# Refining a nanobody against Vibrio sulfate adenylyltransferase

The target is sulfate adenylyltransferase from Vibrio, possibly a single domain of it: MLCTLALKPAMSLHFSKSDIPVLVDKIKQHFGEKAHRRALDWITLVKESKDLPSEQQIVRVNDFFNQLRFIPDEKLWGQRDYWASIAEFIGAGGGDCEDFTLAKFYTLVYLGVAPKDMKLVYVNAVNYQEAHMVLAYFGSNTQGGTTRKTQEPLILDNLDKTIKKASQRPDLEPIYSFDTEEIWLTKQIGQGNRIGNATTIKPWVQVIKNTTEMKINTPILQLDEM

The starting design is a 123-residue nanobody: QVQLVETGGGLVQAGGSLRLSCVASGGTLRIIATGWFRQAPGKERDFVAGINFFIGKTYYQDSVKGRFTISRDNAKNTVYLQMNSLKPEDTAVYYCKALTGSRRSPSANDPVWGRGTLVTVSS

Folding the sequences together gives this model.
């Protein structure tokens, strides 16, 4: 049996419009009324952004998620390396740097930004000497019907909420980057050597699976009651 | 479990020099980067200098640039902070911090701190 063939479809982000009402209902069911309002606000964000150029979409998506609370996964989920789905992040009302990055990535893909135009970047936040994650956006080749040259990536970050070019973020030392397919060892954001398949990143595989199956786990803290 | 031990602190007159050492031992996790931090009385710990273990790139707080040099000796599992032209405002407890983990997992790991070493710069 060729079990490996199932992994390629499972690594694709798949989200239909018919899934949205189910997802919103699950968020309300698991997290309550305040979470339900955040989910409705997310729907409004998507509706208002769907016809905007990608360059405006990233600003609106970045601003929306950066309003949620920062809290370490150990405190929120009882686990240090828990990657929350977008439903769990919206539902809980907060998370850590991975959760912000994943929710932004997922929402932009849903809005029509090609996954290949973005990378999740694992960095050392130099001034803290701590692991951090940001989203790199490389632009869209389909905007306006013209082929665009490679651009210096823009950085979406919950630590510095202003979108800046990678060169304007010397405080972020990249370690590796990944997308839905591949991992790169990264010396400079936007440049790197492929070192493997993204399916080797276990929490990445798990959060994609949870998202696709609309599986929602319950956090150990209720941020809305704090 | 990686352990870090700082040595080399002490009392020195302004304009003098000290070399701090951070010796790593134990543990199975790889060190990705090491940094020095300092905490003056009543203040938060502030970043001083850092070094990336893969490409050797170094980083410095502006106030120490040109006076302090971070380096490492892989054979001894040691990271150094050479502090020259010391000033009274450099007085602090100095800590080393290691970022550990796997290159193939973006998950955060517990930070590993040393116990600290006191540096006192008299005028």
């Amino acid at each position: 049996m060729l079990c490996t063939l199932a992994l390629k479809p499972a690594m694709s982000l798949h989200f239909s419009k018919s899934d949205i009402p189910v997802l919103v209902d699950k968020i309300k069911q698991h997290f309550g009324e305040k979470a339900h309002r955040r989910a409705l606000d997310w729907i409004t964000l998507v509706k208002e952004s769907k016809d905007l150029p990608s360059e405006q979409q990233i600003v609106r998506v970045n601003d929306f998620f950066n309003q949620l609370r920062f809290i370490p996964d150990e405190k929120l989920w009882g686990q240090r390396d828990y990657w929350a789905s977008i439903a769990e992040f919206i539902g809980a009302g907060g998370g850590d740097c991975e959760d912000f990055t994943l929710a932004k990535f997922y929402t932009l893909v849903y809005l029509g930004v090609a996954p290949k135009d973005m990378k999740l970047v694992y960095v050392n936040a130099v001034n803290y000497q701590e692991a951090h994650m940001v989203l790199a956006y490389f632009g869209s080749n389909t905007q306006g019907g013209t082929t665009r040259k490679t651009q210096e990536p823009l950085i979406l970050d919950n630590l510095d909420k202003t979108i800046k070019k990678a060169s304007q973020r010397p405080d972020l030392e990249p370690i590796y980057s990944f997308d839905t397919e591949e991992i790169w060892l990264t010396k400079q954001i936007g440049q790197g050597n492929r070192i493997g398949n993204a399916t080797t990143i276990k929490p990445w595989v798990q959060v994609i699976k949870n998202t696709t199956e609309m599986k929602i786990n319950t956090p150990i803290l209720q941020l809305d009651e704090m | 479990q990686v352990q870090l031990v700082e040595t080399g602190g002490g009392l020195v007159q302004a304009g003098g020099s000290l070399r701090l050492s951070c010796v790593a031992s134990g543990g199975t996790l790889r060190i990705i980067a090491t940094g020095w931090f300092r905490q003056a009385p009543g203040k938060e710990r502030d970043f001083v200098a850092g070094i990336n273990f893969f490409i050797g790139k170094t980083y410095y707080q502006d106030s120490v640039k040109g006076r302090f040099t971070i380096s490492r000796d892989n054979a001894k599992n040691t990271v150094y902070l050479q502090m020259n032209s010391l000033k009274p405002e450099d007085t602090a407890v100095y800590y080393c911090k290691a970022l550990t983990g796997s290159r193939r997992s973006p998950s955060a790991n517990d930070p590993v701190w040393g116990r600290g070493t006191l540096v006192t710069v008299s005028s």

Numbering is sequential along each chain, without an antibody scheme. Every structure and outcome here is computed, and none is measured in a lab.

The nanobody sits on the target using its framework and all three binding loops, CDR1 to CDR3. Framework residues Phe37 and Phe47 cover the target's Val126 to Gln129 stretch. In CDR1, Ile32 rests on target Ile175, while Asn52 and Tyr59 of CDR2 meet target Glu173. CDR3 lays Leu99 and Pro106 against the surface, and its Lys97 and Asp110 form salt bridges with target Glu130 and Arg80, respectively.

Each candidate mutates the best nanobody so far, called the parent sequence, and is compared with it.

1. G35S+Y59I changes CDR1's Gly35, which grazes target Gln129, and Tyr59, which lies on target Val126 and hydrogen-bonds to Glu173. These mutations greatly weaken predicted binding, and the parent sequence stays. No reliable pose emerges. Isoleucine cannot replace tyrosine's hydrogen bond, and serine needs more room than glycine, so either could be responsible.

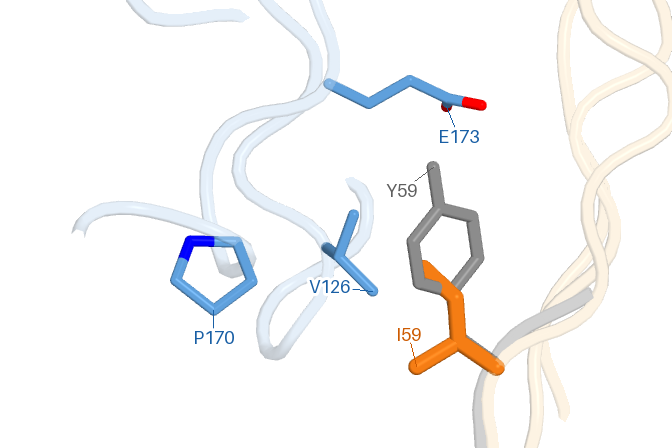
Y59I is laid onto the parent sequence's pose near target Val126, Pro170 and Glu173, with the old side chain gray, the new one orange and target residues blue. Only one of the repeated predictions is pictured each time, with dashes for its possible hydrogen bonds; the discussion ignores those that don't recur across predictions.

2. P106L+A108E alters CDR3, where Pro106 nestles among target Trp83, Tyr122, Tyr176, Phe178 and Ile201, and Ala108 skims Arg80 and Asp81. The pair seems to diminish predicted affinity and is dropped. Leu106 misses target Phe178 and Ile201, Glu108 finds no lasting partner, and binder Ser107 loses its backbone hydrogen bond to target Tyr122. Losing proline's rigidity or adding an acid near Asp81 may unsettle the loop.

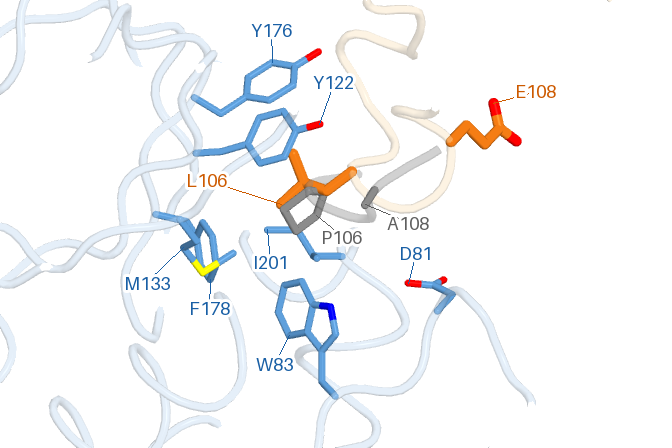
P106L+A108E appears with target residues including Asp81, Trp83, Tyr122 and Tyr176.

3. K57R+N109F replaces two marginal contacts, CDR2's Lys57 by target Glu173 and CDR3's Asn109 by target Arg80. It would seem that this leaves predicted affinity higher, and both mutations are kept. Phe109 packs against target Tyr122, Ala131, Ile175 and Tyr176, while Arg57 remains peripheral. Binder Phe54 and Ile55 also reach target Lys187. Covering a hydrophobic patch with a ring is a plausible explanation, though neither mutation is tested alone.

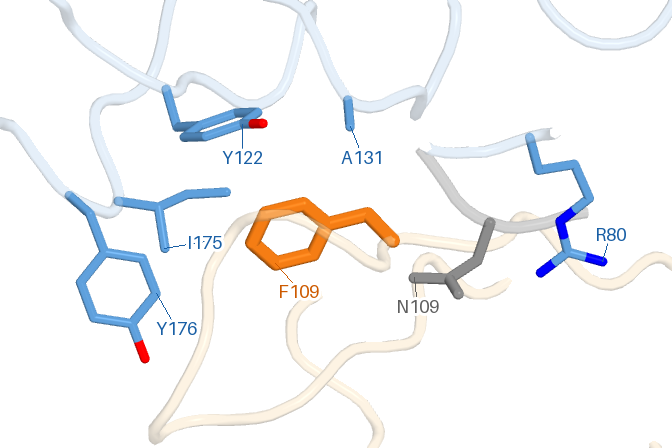
N109F is shown with target Arg80, Tyr122, Ala131, Ile175 and Tyr176.

4. A33S+P106I changes CDR1's Ala33, lightly touching target Asn124 and Gln129, and Pro106, now against target Tyr122 and Tyr176. As modelled, this candidate may well bind more tightly than the parent sequence, which it replaces. Ser33 hydrogen-bonds to both neighbors. Ile106 contacts target Tyr176, Ile183 and Ile201, and its backbone bonds to Tyr176. Either the added hydroxyl or the branched hydrophobic side chain could help.

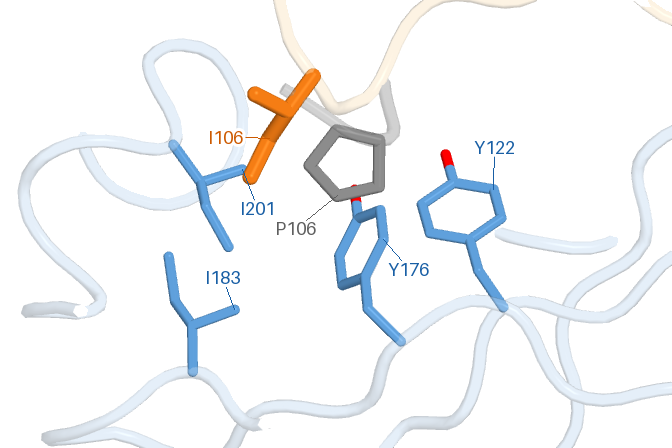
P106I is shown with target Tyr122, Tyr176, Ile183 and Ile201.

5. G50Q+S107L replaces CDR2's Gly50, which brushes target Gln129, and Ser107, which rests on target Trp83 and Tyr122 and again has its backbone bond to the latter. Set against the parent sequence, its predicted binding is judged far worse, and it is discarded. The nanobody cannot be placed with confidence. Both side chains grow, so crowding at either site is possible.

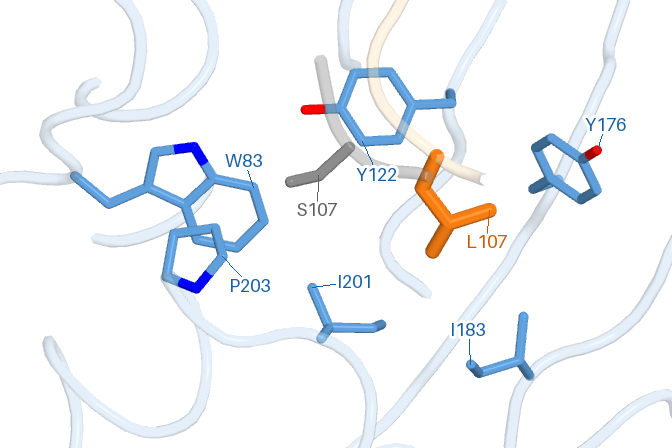
S107L appears with target residues including Trp83, Tyr122 and Ile201.

6. R57S+S107Y changes Arg57, at the fringe of target Glu173 and Lys187, and Ser107, still on target Trp83 and Tyr122. The combination weakens predicted binding and is not kept. Ser57 hydrogen-bonds to Glu173 and Tyr107 meets target Ile201, but binder Ile106 loses its hold on target Tyr176. Binder Arg104 also nears the like-charged target Arg80, suggesting an unfavorable shift of CDR3.

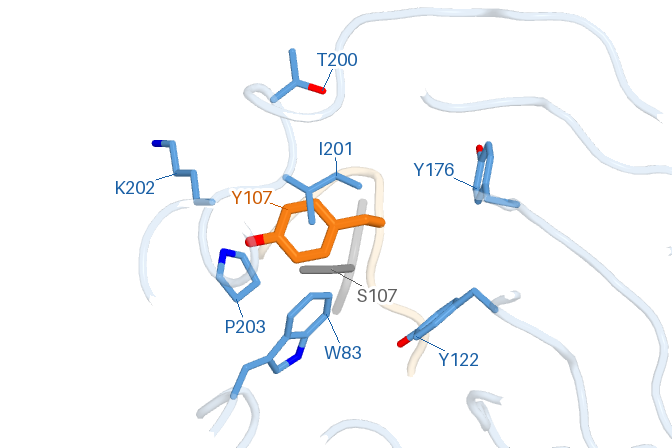
S107Y appears with target residues including Trp83, Tyr122, Tyr176 and Ile201.

7. G101Q adds a side chain at a CDR3 position with no consistent target contact. It seems to enhance predicted affinity and joins the parent sequence. Gln101 only grazes target Tyr176, while binder Phe109 regains packing there that lapsed in candidate 4, and binder Ser107 loses its backbone bond to target Tyr122. These small shifts do not clearly explain the gain.

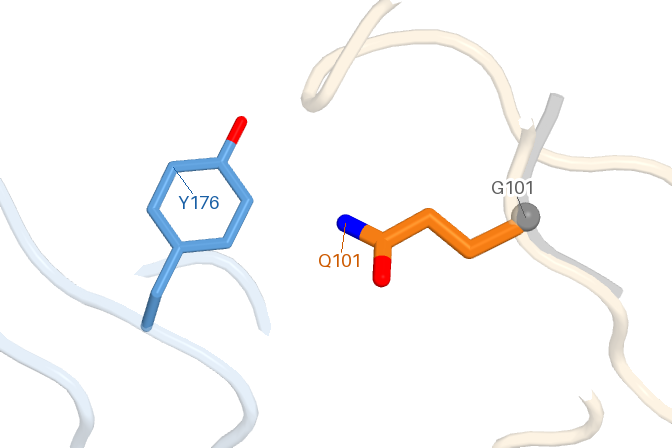
G101Q is shown beside target Tyr176.

8. I55S+P111T replaces CDR2's Ile55, lying against target Lys187, and CDR3's Pro111, just touching target Gln129. It would seem that the pair leaves computed affinity higher, so both carry forward. Ser55 hydrogen-bonds to target Glu173, Thr111 rests on target Glu130, and binder Arg57 bonds to the backbone of Lys187. Small polar residues plausibly suit these acidic surroundings, though their separate contributions are unknown.

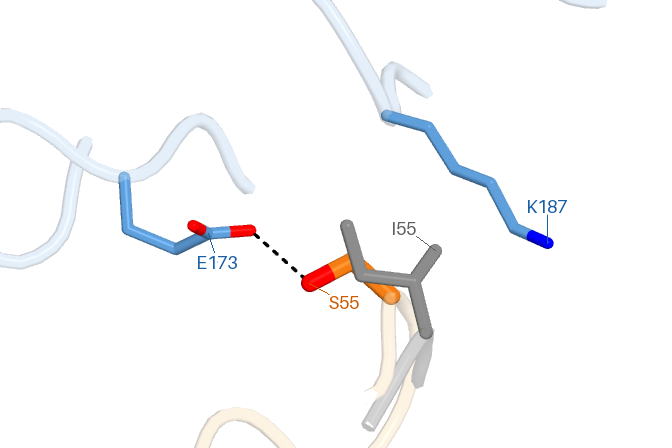
I55S is shown with target Glu173 and Lys187.

9. G35Y puts a large ring where Gly35 skims target Gln129. Taken alone, this mutation is predicted to make binding far less tight, so glycine stays. Tyr35 hydrogen-bonds to target Asn124 and leans on Gln129, but binder Ser33 loses its bond to Gln129 and binder Phe37 leaves target Asn127 and Tyr128. The ring probably wedges the surfaces apart, showing why new contacts must be weighed against losses nearby.

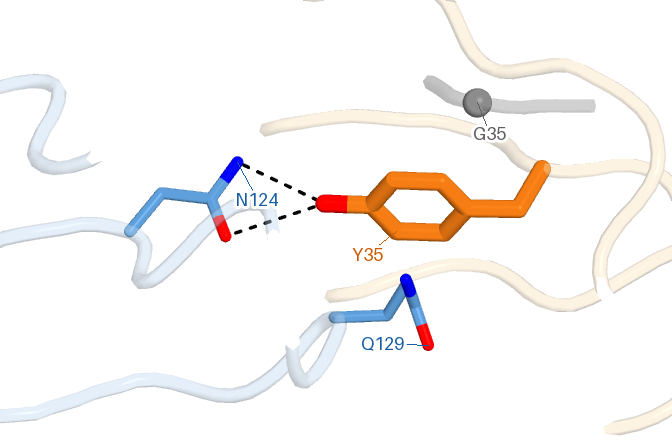
G35Y is shown with target Asn124 and Gln129.

10. G35L+F54S changes the same glycine along with CDR2's Phe54, which covers target Leu185 and Lys187. Compared with the parent sequence, its modelled binding is judged far worse, and it is dropped. Leu35 presses on target Gln129, Ser54 has no stable partner, and binder Phe37 and Phe47 lose packing along target Val126 to Tyr128. Crowding again looks likely, although removing the Phe54 ring may contribute.

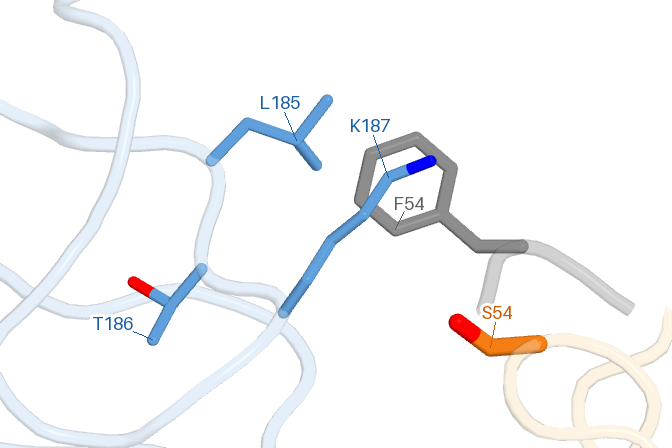
F54S is shown with target Leu185, Thr186 and Lys187.

11. F54Q+S107N replaces Phe54, on target Leu185 and Lys187, and Ser107, now hydrogen-bonded to target Asp81. The mutations leave predicted binding about as is, and the parent sequence stands. Gln54 keeps the Leu185 contact, while Asn107 lies against target Ile201 and Pro203. Both sites may be tolerant, or opposing effects may cancel.

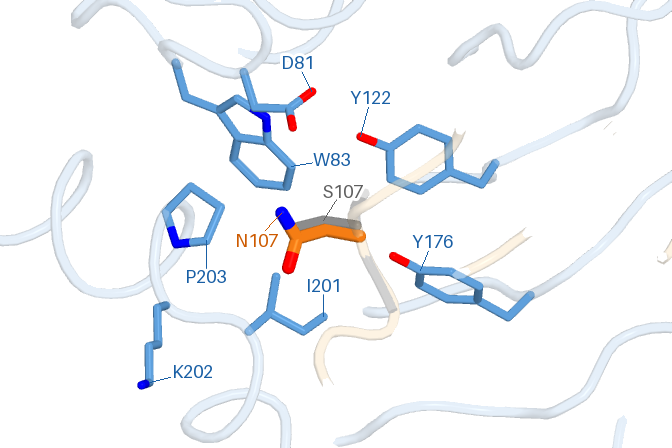
S107N appears with target residues including Asp81, Ile201 and Pro203.

12. G35D introduces an acid where Gly35 lightly meets target Gln129. It seems to diminish predicted affinity sharply and is set aside. There is no dependable pose to inspect. Burying a charge could be costly, but uncharged replacements also fare badly, so lack of space is the simpler inference.

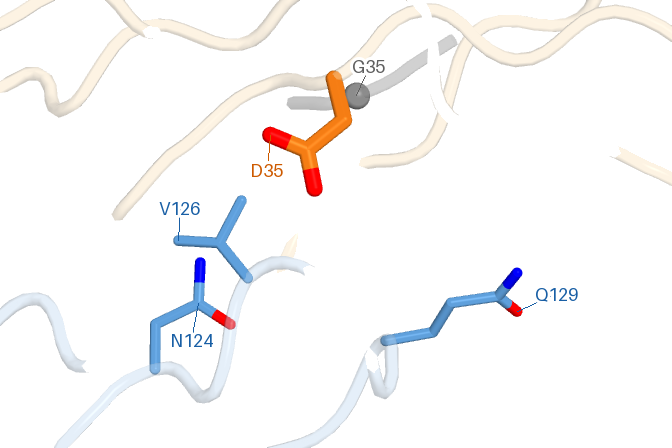
G35D is shown with target Asn124, Val126 and Gln129.

13. S107G+T111N changes Ser107, bonded to target Asp81, and Thr111, resting on target Glu130. It would seem that this leaves expected affinity lower, and neither mutation is kept. Both new residues make only glancing contacts. Binder Ile106 loses its backbone bond to target Tyr176, although binder Gln101 gains a hydrogen bond there. A looser loop or poorer packing at Glu130 could explain the decline.

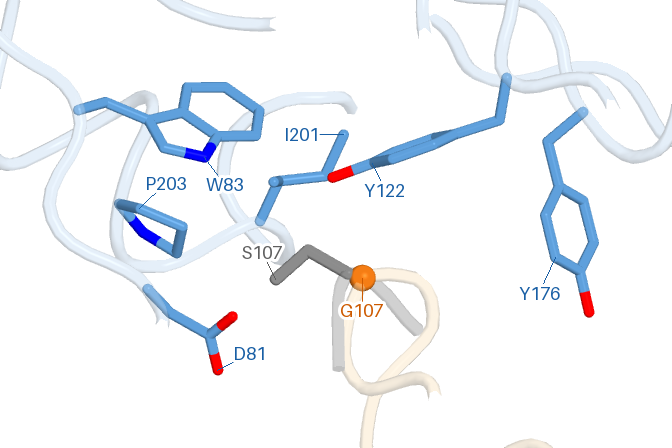
S107G appears with target residues including Asp81, Tyr122 and Tyr176.

14. F54Y adds a hydroxyl to the ring lying on target Leu185 and Lys187. Taken alone, this candidate may well bind about as tightly as the parent sequence, by prediction, and Phe54 is retained. Tyr54 has the same packing partners, suggesting that the hydroxyl adds little.

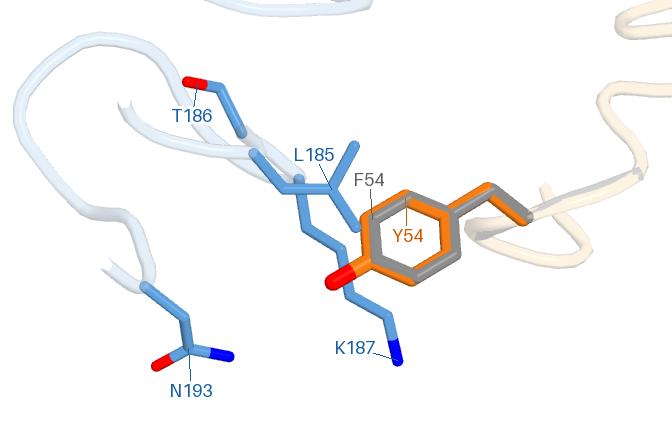
F54Y is shown with target Leu185, Thr186, Lys187 and Asn193.

15. S33A+F54L removes the hydroxyl bonded to target Asn124 and Gln129, and the ring on target Leu185 and Lys187. Its predicted binding is judged roughly equivalent to that of the parent sequence, which stays. Leu54 preserves the packing. Ala33 loses both bonds, but the backbone of binder Thr34 gains one to Gln129, perhaps compensating. Ser33 therefore looks dispensable in this setting.

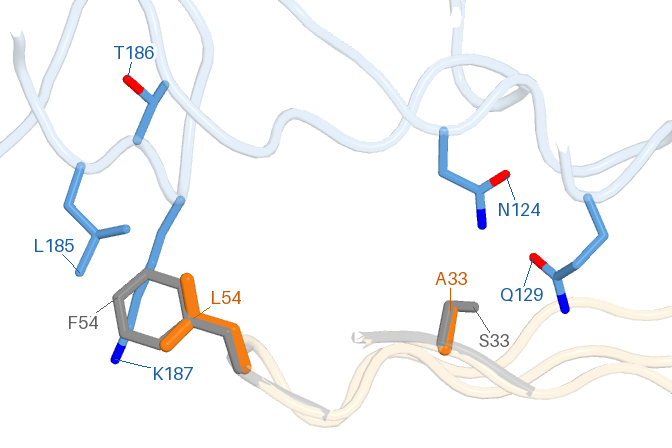
S33A+F54L is shown with target Asn124, Gln129, Leu185, Thr186 and Lys187.

16. G35Q+A108S enlarges Gly35 and Ala108, which brush target Gln129 and Asp81, respectively. The pair greatly weakens predicted binding and is discarded. No trustworthy pose results. This fits crowding at binder position 35, though an effect of Ser108 cannot be excluded.

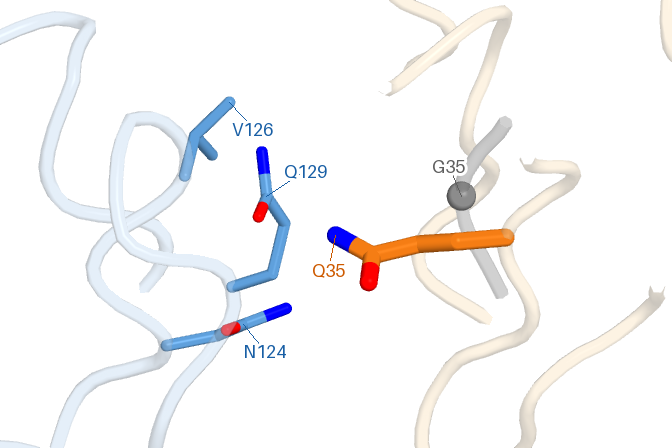
G35Q is shown with target Asn124, Val126 and Gln129.

The best design is candidate 8, which carries A33S+I55S+K57R+G101Q+P106I+N109F+P111T. It has a confidently modelled interface and is predicted to bind far better than the start.

Its sequence is: QVQLVETGGGLVQAGGSLRLSCVASGGTLRIISTGWFRQAPGKERDFVAGINFFSGRTYYQDSVKGRFTISRDNAKNTVYLQMNSLKPEDTAVYYCKALTQSRRSISAFDTVWGRGTLVTVSS

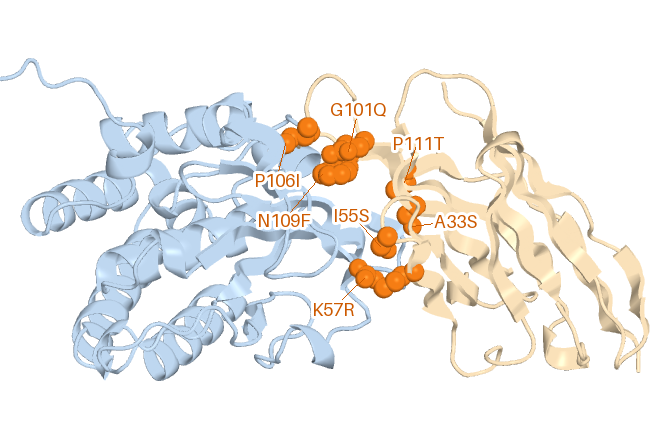
The final complex shows the target in pale blue and the binder in pale orange, with side chains that differ from the start as orange spheres.

The predictions favor a binder that lies close against target Val126 to Gln129, with aromatic Phe37 and Phe47 and no side chain at position 35. Around target Glu173 they favor hydrogen-bond donors and a positive charge, supplied by binder Ser55, Tyr59 and Arg57. In CDR3 they favor hydrophobic Ile106 and Phe109 at the patch around target Tyr176, with Gln101 nearby, Leu99 and Thr111 against target Glu130, and the salt bridges of binder Lys97 and Asp110 intact. Of the retained mutations, only G101Q is tested alone, so the other roles are inferred from paired changes and contacts.

Binder position 54 appears more forgiving, accepting tyrosine and, in paired mutations, leucine or glutamine. Serine or alanine appears to serve at 33, and serine or asparagine at 107. Candidates with glycine or a bulky residue at 107, glutamine at 50 or isoleucine at 59 fare worse, though always alongside another mutation. Above all, the predictions argue against replacing binder Gly35, whose apparent job is to leave room for its neighbors to reach the target.